Mutations in a minibinder directed at a RES domain-containing protein

A tyrosine in a short helix marks the binding site on this target, a RES domain-containing protein from the Cyanobacteriota/Melainabacteria group. An arginine and a leucine precede it, and a loop containing glycines and a proline follows. All structures and binding outcomes described here are computational predictions, not measurements.

Target sequence: MLVYRICGARNSALDGEGSRLYGGRWNAPGRPAVYTSTHLSLAALEYLVHVDFDNLPVDLVWLKIEVPDAASIETFPGLKAPNERDAEAFGDDWLASERSLCLNVPSAVLSVERNVILNPIHSEMPNVSTLETNVFEFDDRLFKR

Starting binder, 74 residues: MADDDDDSEESRRRRRRRRFQTRRPRRLLAHLARELRSGDEDEVEQAIEQLERIAEYDPDLYEYLIDELIEELQ

The two are predicted to dock like this:
């Protein structure tokens, strides 16, 4: 399957170091996790909710990532993301257990769509590959005052 | 009178607060403060290791976190 990630060009490795440093919705700081989306448009929305409009992002890329069809996947039950505390606790447990490469989760930004979290320390992670890295620019009209 | 320096320690601290008052740095601060207050030896060690990693990755973020943690833990 194909998944998508938007990040700074200098942070395009699939090592989860950004989420290791800052945490994410599904992991506490200190745990590496790779956040991807099932659609590039969802990846863009996920990025936008954290943009500092006083310091607009520069040097963005989008990654087209291939996860083999045989990869292990756990699906978080339910149509809506849980609150942040429960999401973090679940994700930390999933990461520590290494029980699957992928965790398919509902997007807290667009609940009808899914994000896919990759565990970078999982034994299947070497089978994941970045197929494309392309420059990404948001349309300037998104930042009009 | 000497020129008032916008680069005073207080001014630098205010600029760092403004720069890092976004969601990710604030969440990281809250996480570190919780671990440091926990009374759990393993959690305190995890917070210290994370601060050491942050100091290597982003020294300005490290200085922000240290300033804020000193205020929160007093």
């Amino acid at each position: 399957m194909l998944v998508y990630r938007i990040c700074g060009a200098r942070n395009s490795a699939l090592d989860g170091e950004g989420s290791r440093l800052y945490g994410g919705r599904w992991n506490a700081p200190g745990r590496p996790a790779v956040y991807t989306s099932t659609h590039l448009s969802l990846a863009a929305l996920e990025y936008l909710v954290h943009v500092d409009f006083d310091n607009l992002p520069v040097d963005l890329v989008w990654l087209k990532i291939e996860v083999p069809d045989a990869a292990s996947i756990e699906t978080f039950p339910g149509l809506k993301a849980p609150n942040e505390r429960d999401a973090e606790a679940f994700g930390d447990d999933w990461l520590a257990s290494e029980r699957s490469l992928c965790l398919n989760v509902p997007s807290a930004v667009l609940s009808v769509e899914r994000n896919v979290i990759l565990n970078p320390i999982h034994s299947e992670m070497p089978n994941v590959s970045t197929l494309e890295t392309n420059v990404f620019e948001f349309d300037d009209r998104l930042f009009k005052r | 009178m000497a020129d008032d320096d916008d680069d005073s320690e207080e001014s630098r601290r205010r600029r760092r607060r403004r720069r890092f008052q976004t969601r990710r740095p604030r969440r990281l601060l809250a996480h570190l403060a919780r671990e440091l207050r926990s009374g759990d030896e393993d959690e305190v060690e995890q917070a210290i290791e994370q601060l050491e990693r942050i100091a290597e990755y982003d020294p300005d973020l490290y200085e922000y976190l240290i300033d804020e943690l000193i205020e929160e833990l007093q």

Each variant is made from, and compared with, the best design so far, called the template. Mutations always refer to the binder.

Variant 1. I54E places a carboxylate in helix 3, where the isoleucine rests against target L21. With this mutation, binding is likely to be poorer. The complex cannot be modelled reliably, but a charge beside the leucine would plausibly lose solvation without gaining a partner.

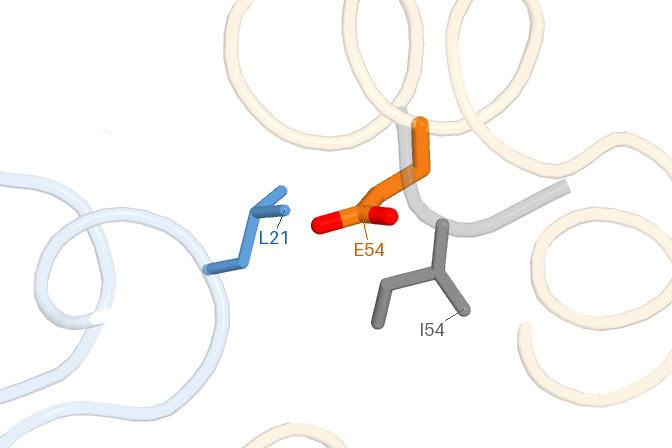
I54E beside target L21, with the old side chain in gray, the new one in orange and target residues in blue. Each close-up shows one of several predicted models, with close polar atoms joined by dashes; the text counts only contacts that most of the models share.

Variant 2. R24W replaces a helix 2 arginine that lies against target Y22. Introducing it decreases the predicted affinity. No dependable binding arrangement emerges; the rigid indole may fit poorly where a slender, flexible chain lay along the tyrosine.

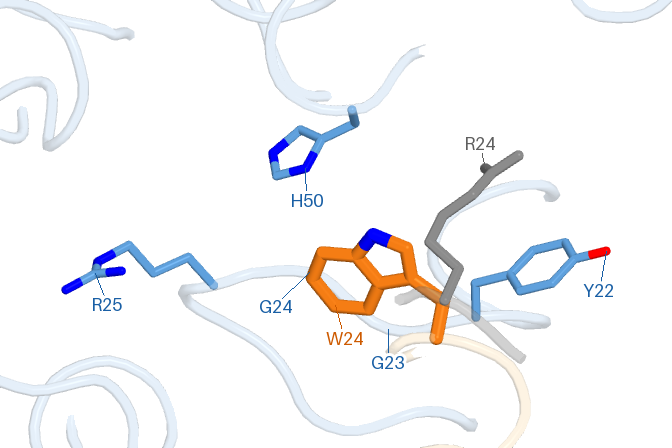
R24W with target Y22, G23, G24, R25 and H50.

Variant 3. R23K alters a helix 2 residue that hydrogen-bonds to target H50 and forms a salt bridge with target E84. Predicted binding is on par with that of the template, which is retained. Lysine keeps the salt bridge but not the hydrogen bond, suggesting that the latter contributes little.

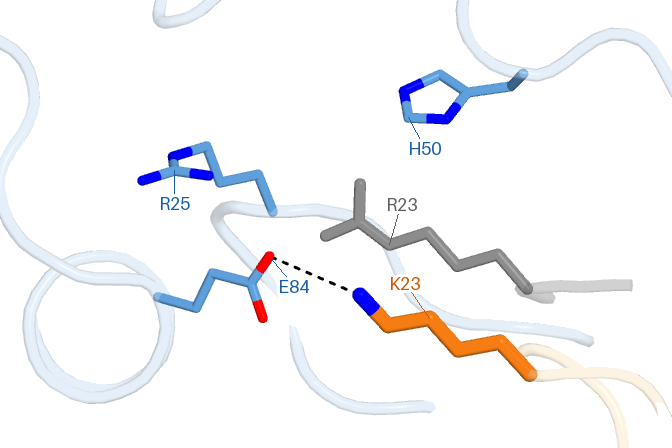
R23K with target R25, H50 and E84.

Variant 4. R53M removes a helix 3 arginine that touches target R20, bringing two positive charges together. If it is made, binding is likely to be better, and this variant becomes the template. Methionine contacts both R20 and L21 of the target. Elsewhere, binder R24 and Q50 gain hydrogen bonds to the backbone of target G18 and G30, respectively, and binder L28 reaches target Y22. Relief of repulsion may help the helices settle in this background.

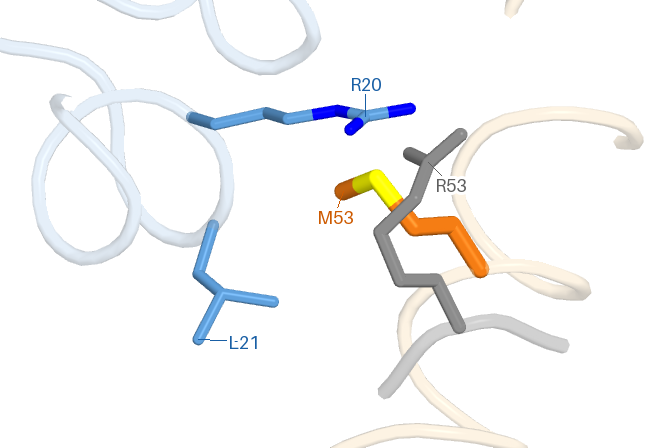
R53M with target R20 and L21.

Variant 5. R19K changes a helix 1 residue that has no persistent contact with the target. Introducing it leaves the predicted affinity essentially unchanged, and it is not kept. The lysine also finds no lasting partner, consistent with a conservative exchange outside the interface.

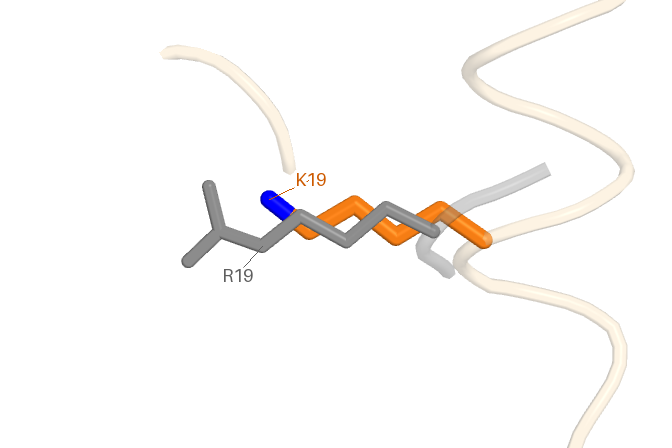
R19K, with no target residue near enough to be drawn.

Variant 6. R23D, P25K and R27N together alter helix 2. In the template, R23 touches target H50 and pairs with E84, P25 leans on target Y22, and R27 bonds to the backbone of target G24 and pairs with E88. Predicted binding is far worse than that of the template, and the binder's placement becomes uncertain. Removing the partners of both glutamates is a plausible cause, although no single mutation can be blamed.

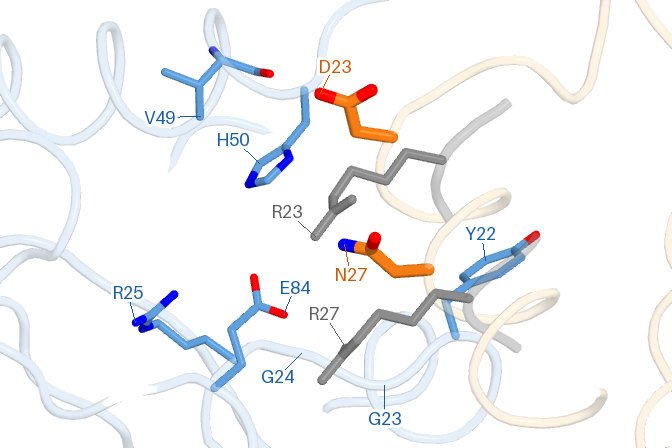
R27N and R23D near target Y22, G24, R25, H50 and E84.

Variant 7. L61M exchanges a helix 4 leucine that sits against target Y22. If it is made, binding is likely to be poorer. The model gives no trustworthy complex. Since methionine is also nonpolar, the branched shape of leucine may matter as well as its hydrophobicity.

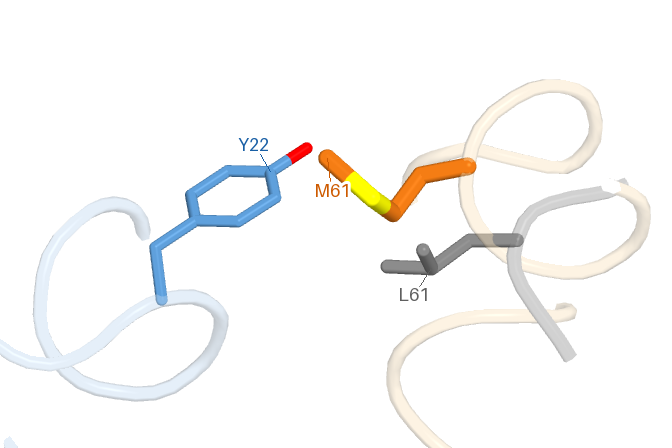
L61M beside target Y22.

Variant 8. L28A shortens a helix 2 side chain that touches both Y22 and P29 of the target. Introducing it greatly decreases the predicted affinity. No well-defined complex remains, probably because a methyl group cannot span the two rings as leucine does.

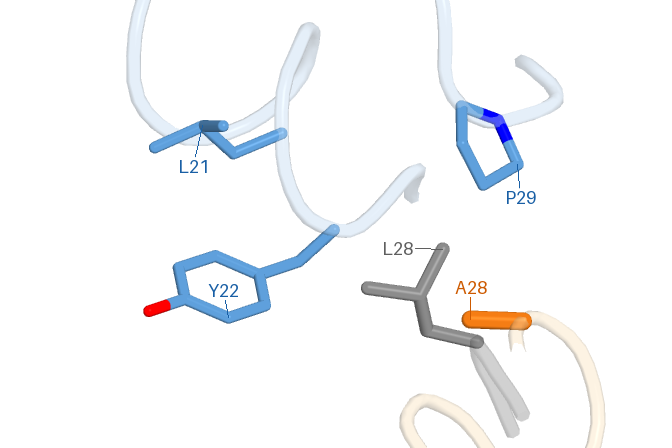
L28A with target L21, Y22 and P29.

Variant 9. I54A trims the isoleucine, which in the current template only grazes target L21. Predicted binding is far better than that of the template, and the mutation is carried forward. Alanine also just brushes L21, while binder R27 gains contact with target G24. These small changes do not explain so large a gain. A small, uncharged residue may let the helices seat more comfortably, which would also fit the result with glutamate.

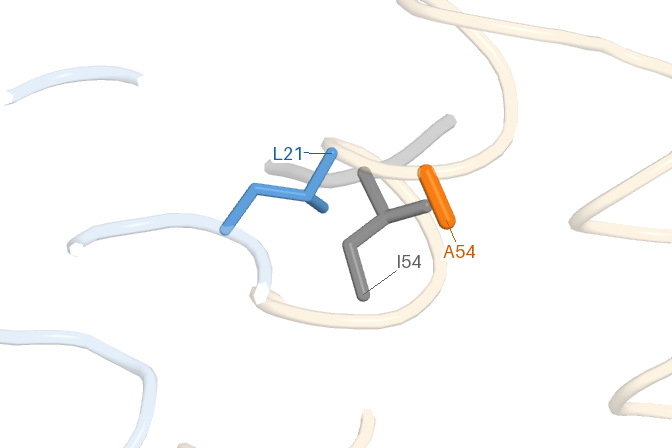
I54A beside target L21.

Variant 10. L28Q puts an amide in place of the leucine bridging target Y22 and P29. If it is made, binding is likely to be much poorer. The binder cannot be placed with confidence. Taken with L28A, this suggests that the position needs both bulk and a nonpolar surface.

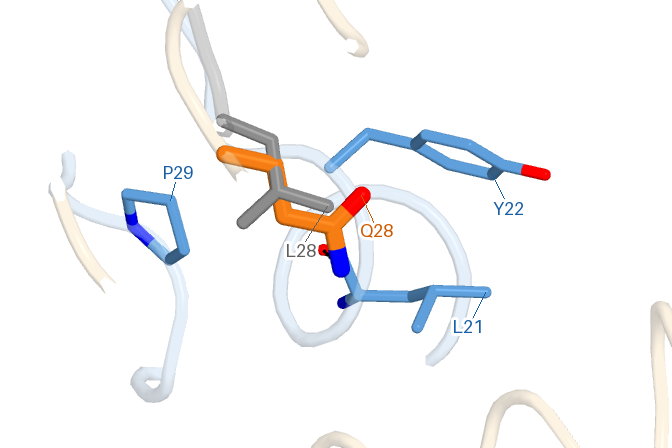
L28Q with target L21, Y22 and P29.

Variant 11. L61D substitutes a short, acidic side chain for the helix 4 leucine against target Y22. Introducing it sharply decreases the predicted affinity, and no reliable complex is obtained. Aspartate offers neither the shape nor the hydrophobicity of leucine, which may be why it fares worse than methionine did.

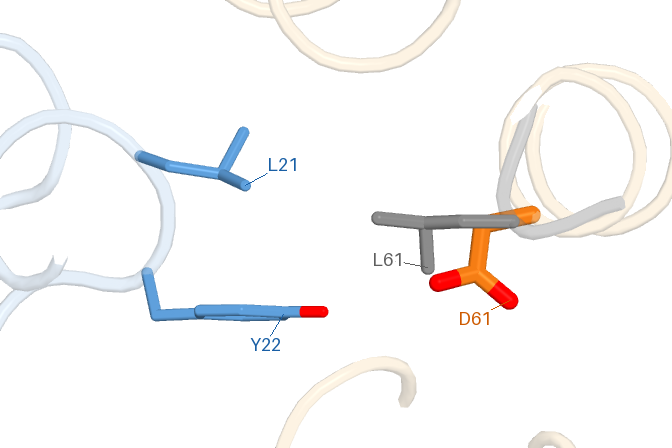
L61D near target L21 and Y22, with the variant laid onto the earlier design's pose.

Variant 12. M53R restores the original arginine where methionine touches target R20 and L21. Predicted binding is on par with that of the template, so methionine stays. Arginine loses the L21 contact and again puts its charge near R20. The earlier advantage of methionine therefore seems to depend on context, and may matter less once binder A54 is present.

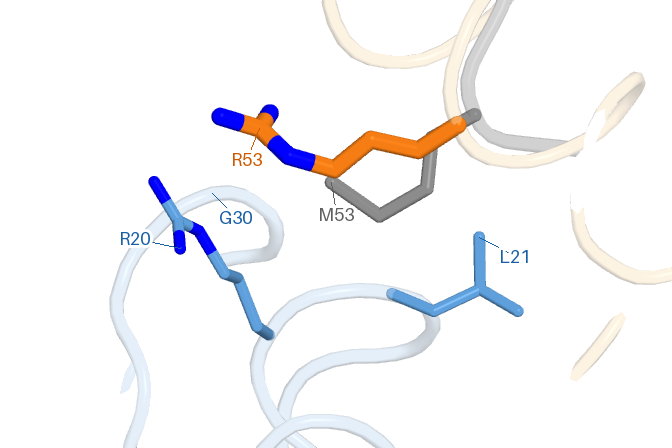
M53R with target R20, L21 and G30.

Variant 13. T22R, R24Y and M53D are combined. The loop residue T22 touches target D52, R24 lies on target Y22 and bonds to the G18 backbone, and M53 contacts target R20 and L21. With these mutations, binding is likely to be much poorer. Binder R22 forms a salt bridge with target D52 and touches N55, D53 pairs with target R20, and Y24 meets target Y22 and H50. However, the G18 bond disappears, as do those from binder Q50 to the backbone of target R20 and L21. The new charge pairs apparently cannot make up for the lost backbone bonds.

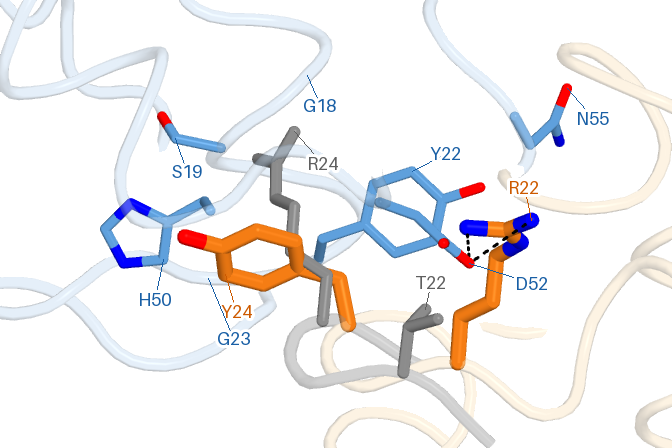
R24Y and T22R near target G18, Y22, H50, D52 and N55.

Variant 14. R24I, H31R and M53R change the residues contacting target G18 and Y22, target P29, and target R20 and L21, respectively. Introducing them greatly decreases the predicted affinity, leaving the complex poorly defined. M53R alone is tolerated in this template, so suspicion falls on the other two. Isoleucine, for one, cannot supply the side-chain hydrogen bond to G18.

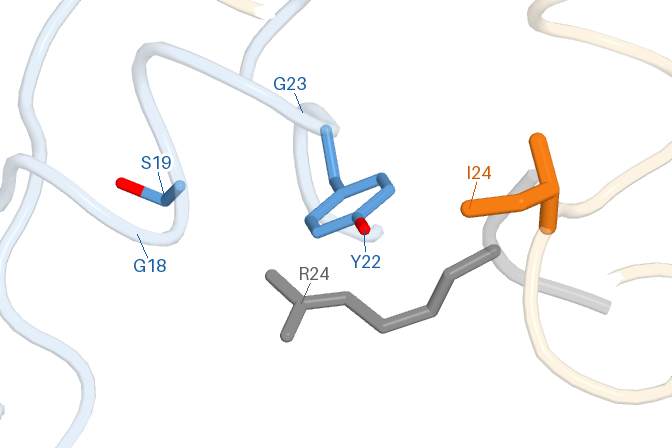
R24I near target G18, S19, Y22 and G23, with the variant laid onto the earlier design's pose.

Variant 15. R24F, P25F and L28K replace three helix 2 residues that touch target Y22; R24 also bonds to target G18, and L28 also touches target P29. Predicted binding is far worse than that of the template. No convincing arrangement is found. Two added rings may crowd the tyrosine, and lysine puts a charge at a position that appears to prefer leucine, but these effects are not separated.

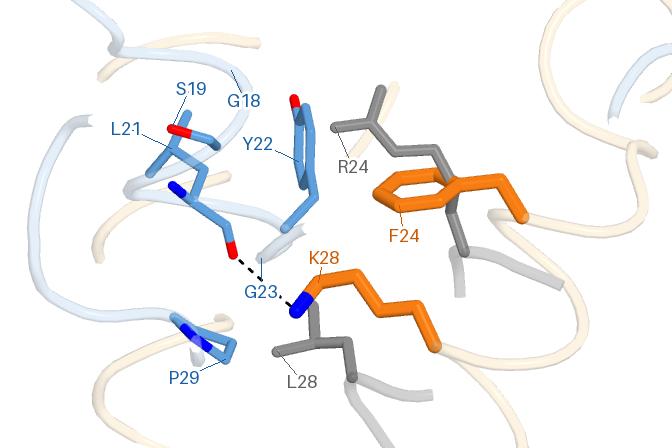
R24F and L28K near target G18, L21, Y22 and P29.

Variant 16. H31Y enlarges the helix 2 ring resting on target P29. If it is made, binding is likely to be comparable, and the template stands. Tyrosine keeps P29 and adds target A28, while binder T22 loses touch with target D52 and binder M53 with target L21. Either ring seems to suit the proline.

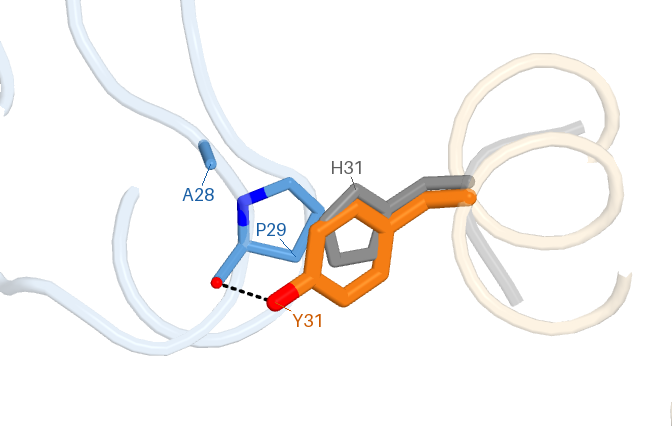
H31Y with target A28 and P29.

Variant 17. R19K, T22G and R23H are made together. R19 has no lasting target contact and T22 touches target D52, while R23 contacts target H50 and pairs with E84 but also lies near the positive target R25. Introducing the three increases the predicted affinity, giving a new template. Histidine keeps the H50 contact and sheds both the salt bridge and the repulsion. Binder K19 and G22 only skim target N55 and D52, respectively. New hydrogen bonds join the binder R18 backbone to target N55, and binder Q21 to target D54. Glycine may free the loop so that helix 1 can approach, but the gain belongs to the set as a whole.

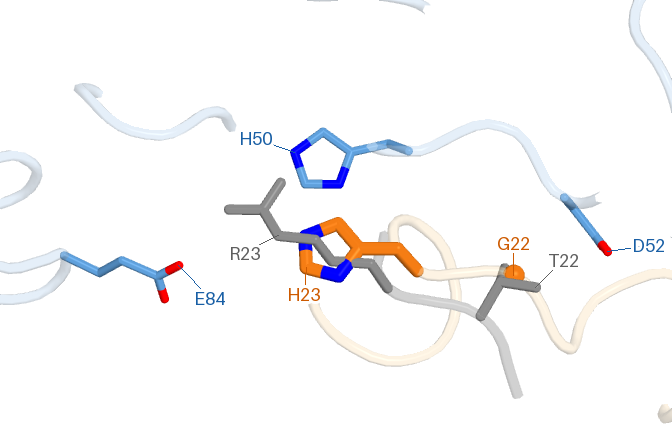
R23H and T22G with target H50, D52 and E84.

Variant 18. M1N changes the N-terminal residue, which has no steady partner on the target. Predicted binding is on par with that of the template, and the mutation is not adopted. Asparagine likewise stays out of the interface.

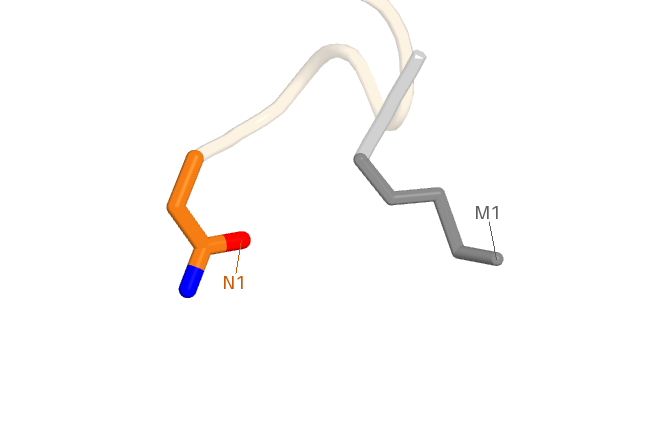
M1N, with the old binder laid onto the new pose and no target residue near enough to be drawn.

Variant 19. R24A, E41P and Q50N are combined. R24 contacts target G18 and Y22, and E41 in helix 3 has no regular target contact. Q50, in the same helix, touches target P29 and hydrogen-bonds to the backbone of target R20, L21 and G30. With these mutations, binding is likely to be poorer. A24 still touches target Y22 and N50 still touches target P29, but their bonds to the backbone are gone, presumably because both are too short. Binder Q21, R27 and Y57 also lose their links to target D54, E88 and R10, respectively, and binder R34 approaches the like-charged target R85. The proline may additionally disturb its helix.

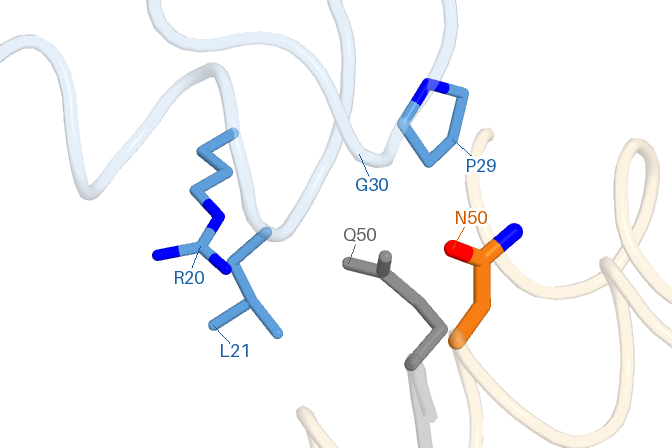
Q50N with target R20, L21, P29 and G30.

The best design is variant 17, which carries R19K, T22G, R23H, R53M and I54A. It is predicted to bind far better than the starting design, and its interface is modelled with confidence.

Final sequence: MADDDDDSEESRRRRRRRKFQGHRPRRLLAHLARELRSGDEDEVEQAIEQLEMAAEYDPDLYEYLIDELIEELQ

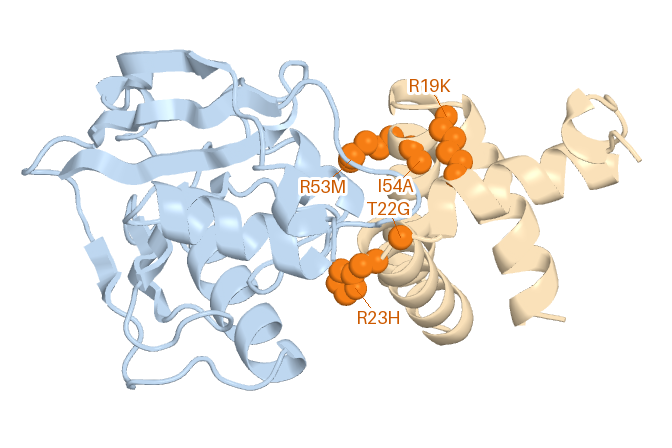
The final complex, with the target in pale blue, the binder in pale orange and side chains that differ from the start as orange spheres.

The predictions favor a closely fitted nonpolar surface around target L21, Y22 and P29. Leucine is preferred at binder positions 28 and 61, supported by P25 against the tyrosine, Y57 against target R10 and L21, and a histidine or tyrosine at position 31 against the proline. Position 54 does best with a small, uncharged side chain. Position 53 suits methionine, although arginine is tolerated alongside A54.

Around this patch, the models favor long polar side chains that reach the target backbone: binder R24 to G18, binder Q50 to R20, L21 and G30, and binder R27 to Y22 and G24, with a salt bridge to E88. The evidence for Q50 and R27 comes only from contacts and combined mutations. At the edge, binder K19, G22 and H23 are favored as a set, without a salt bridge to target E84. The changes to avoid are shrinking either leucine or making it polar, placing an acid at position 54 or a bulky ring at position 24, and trading backbone hydrogen bonds for new charge pairs.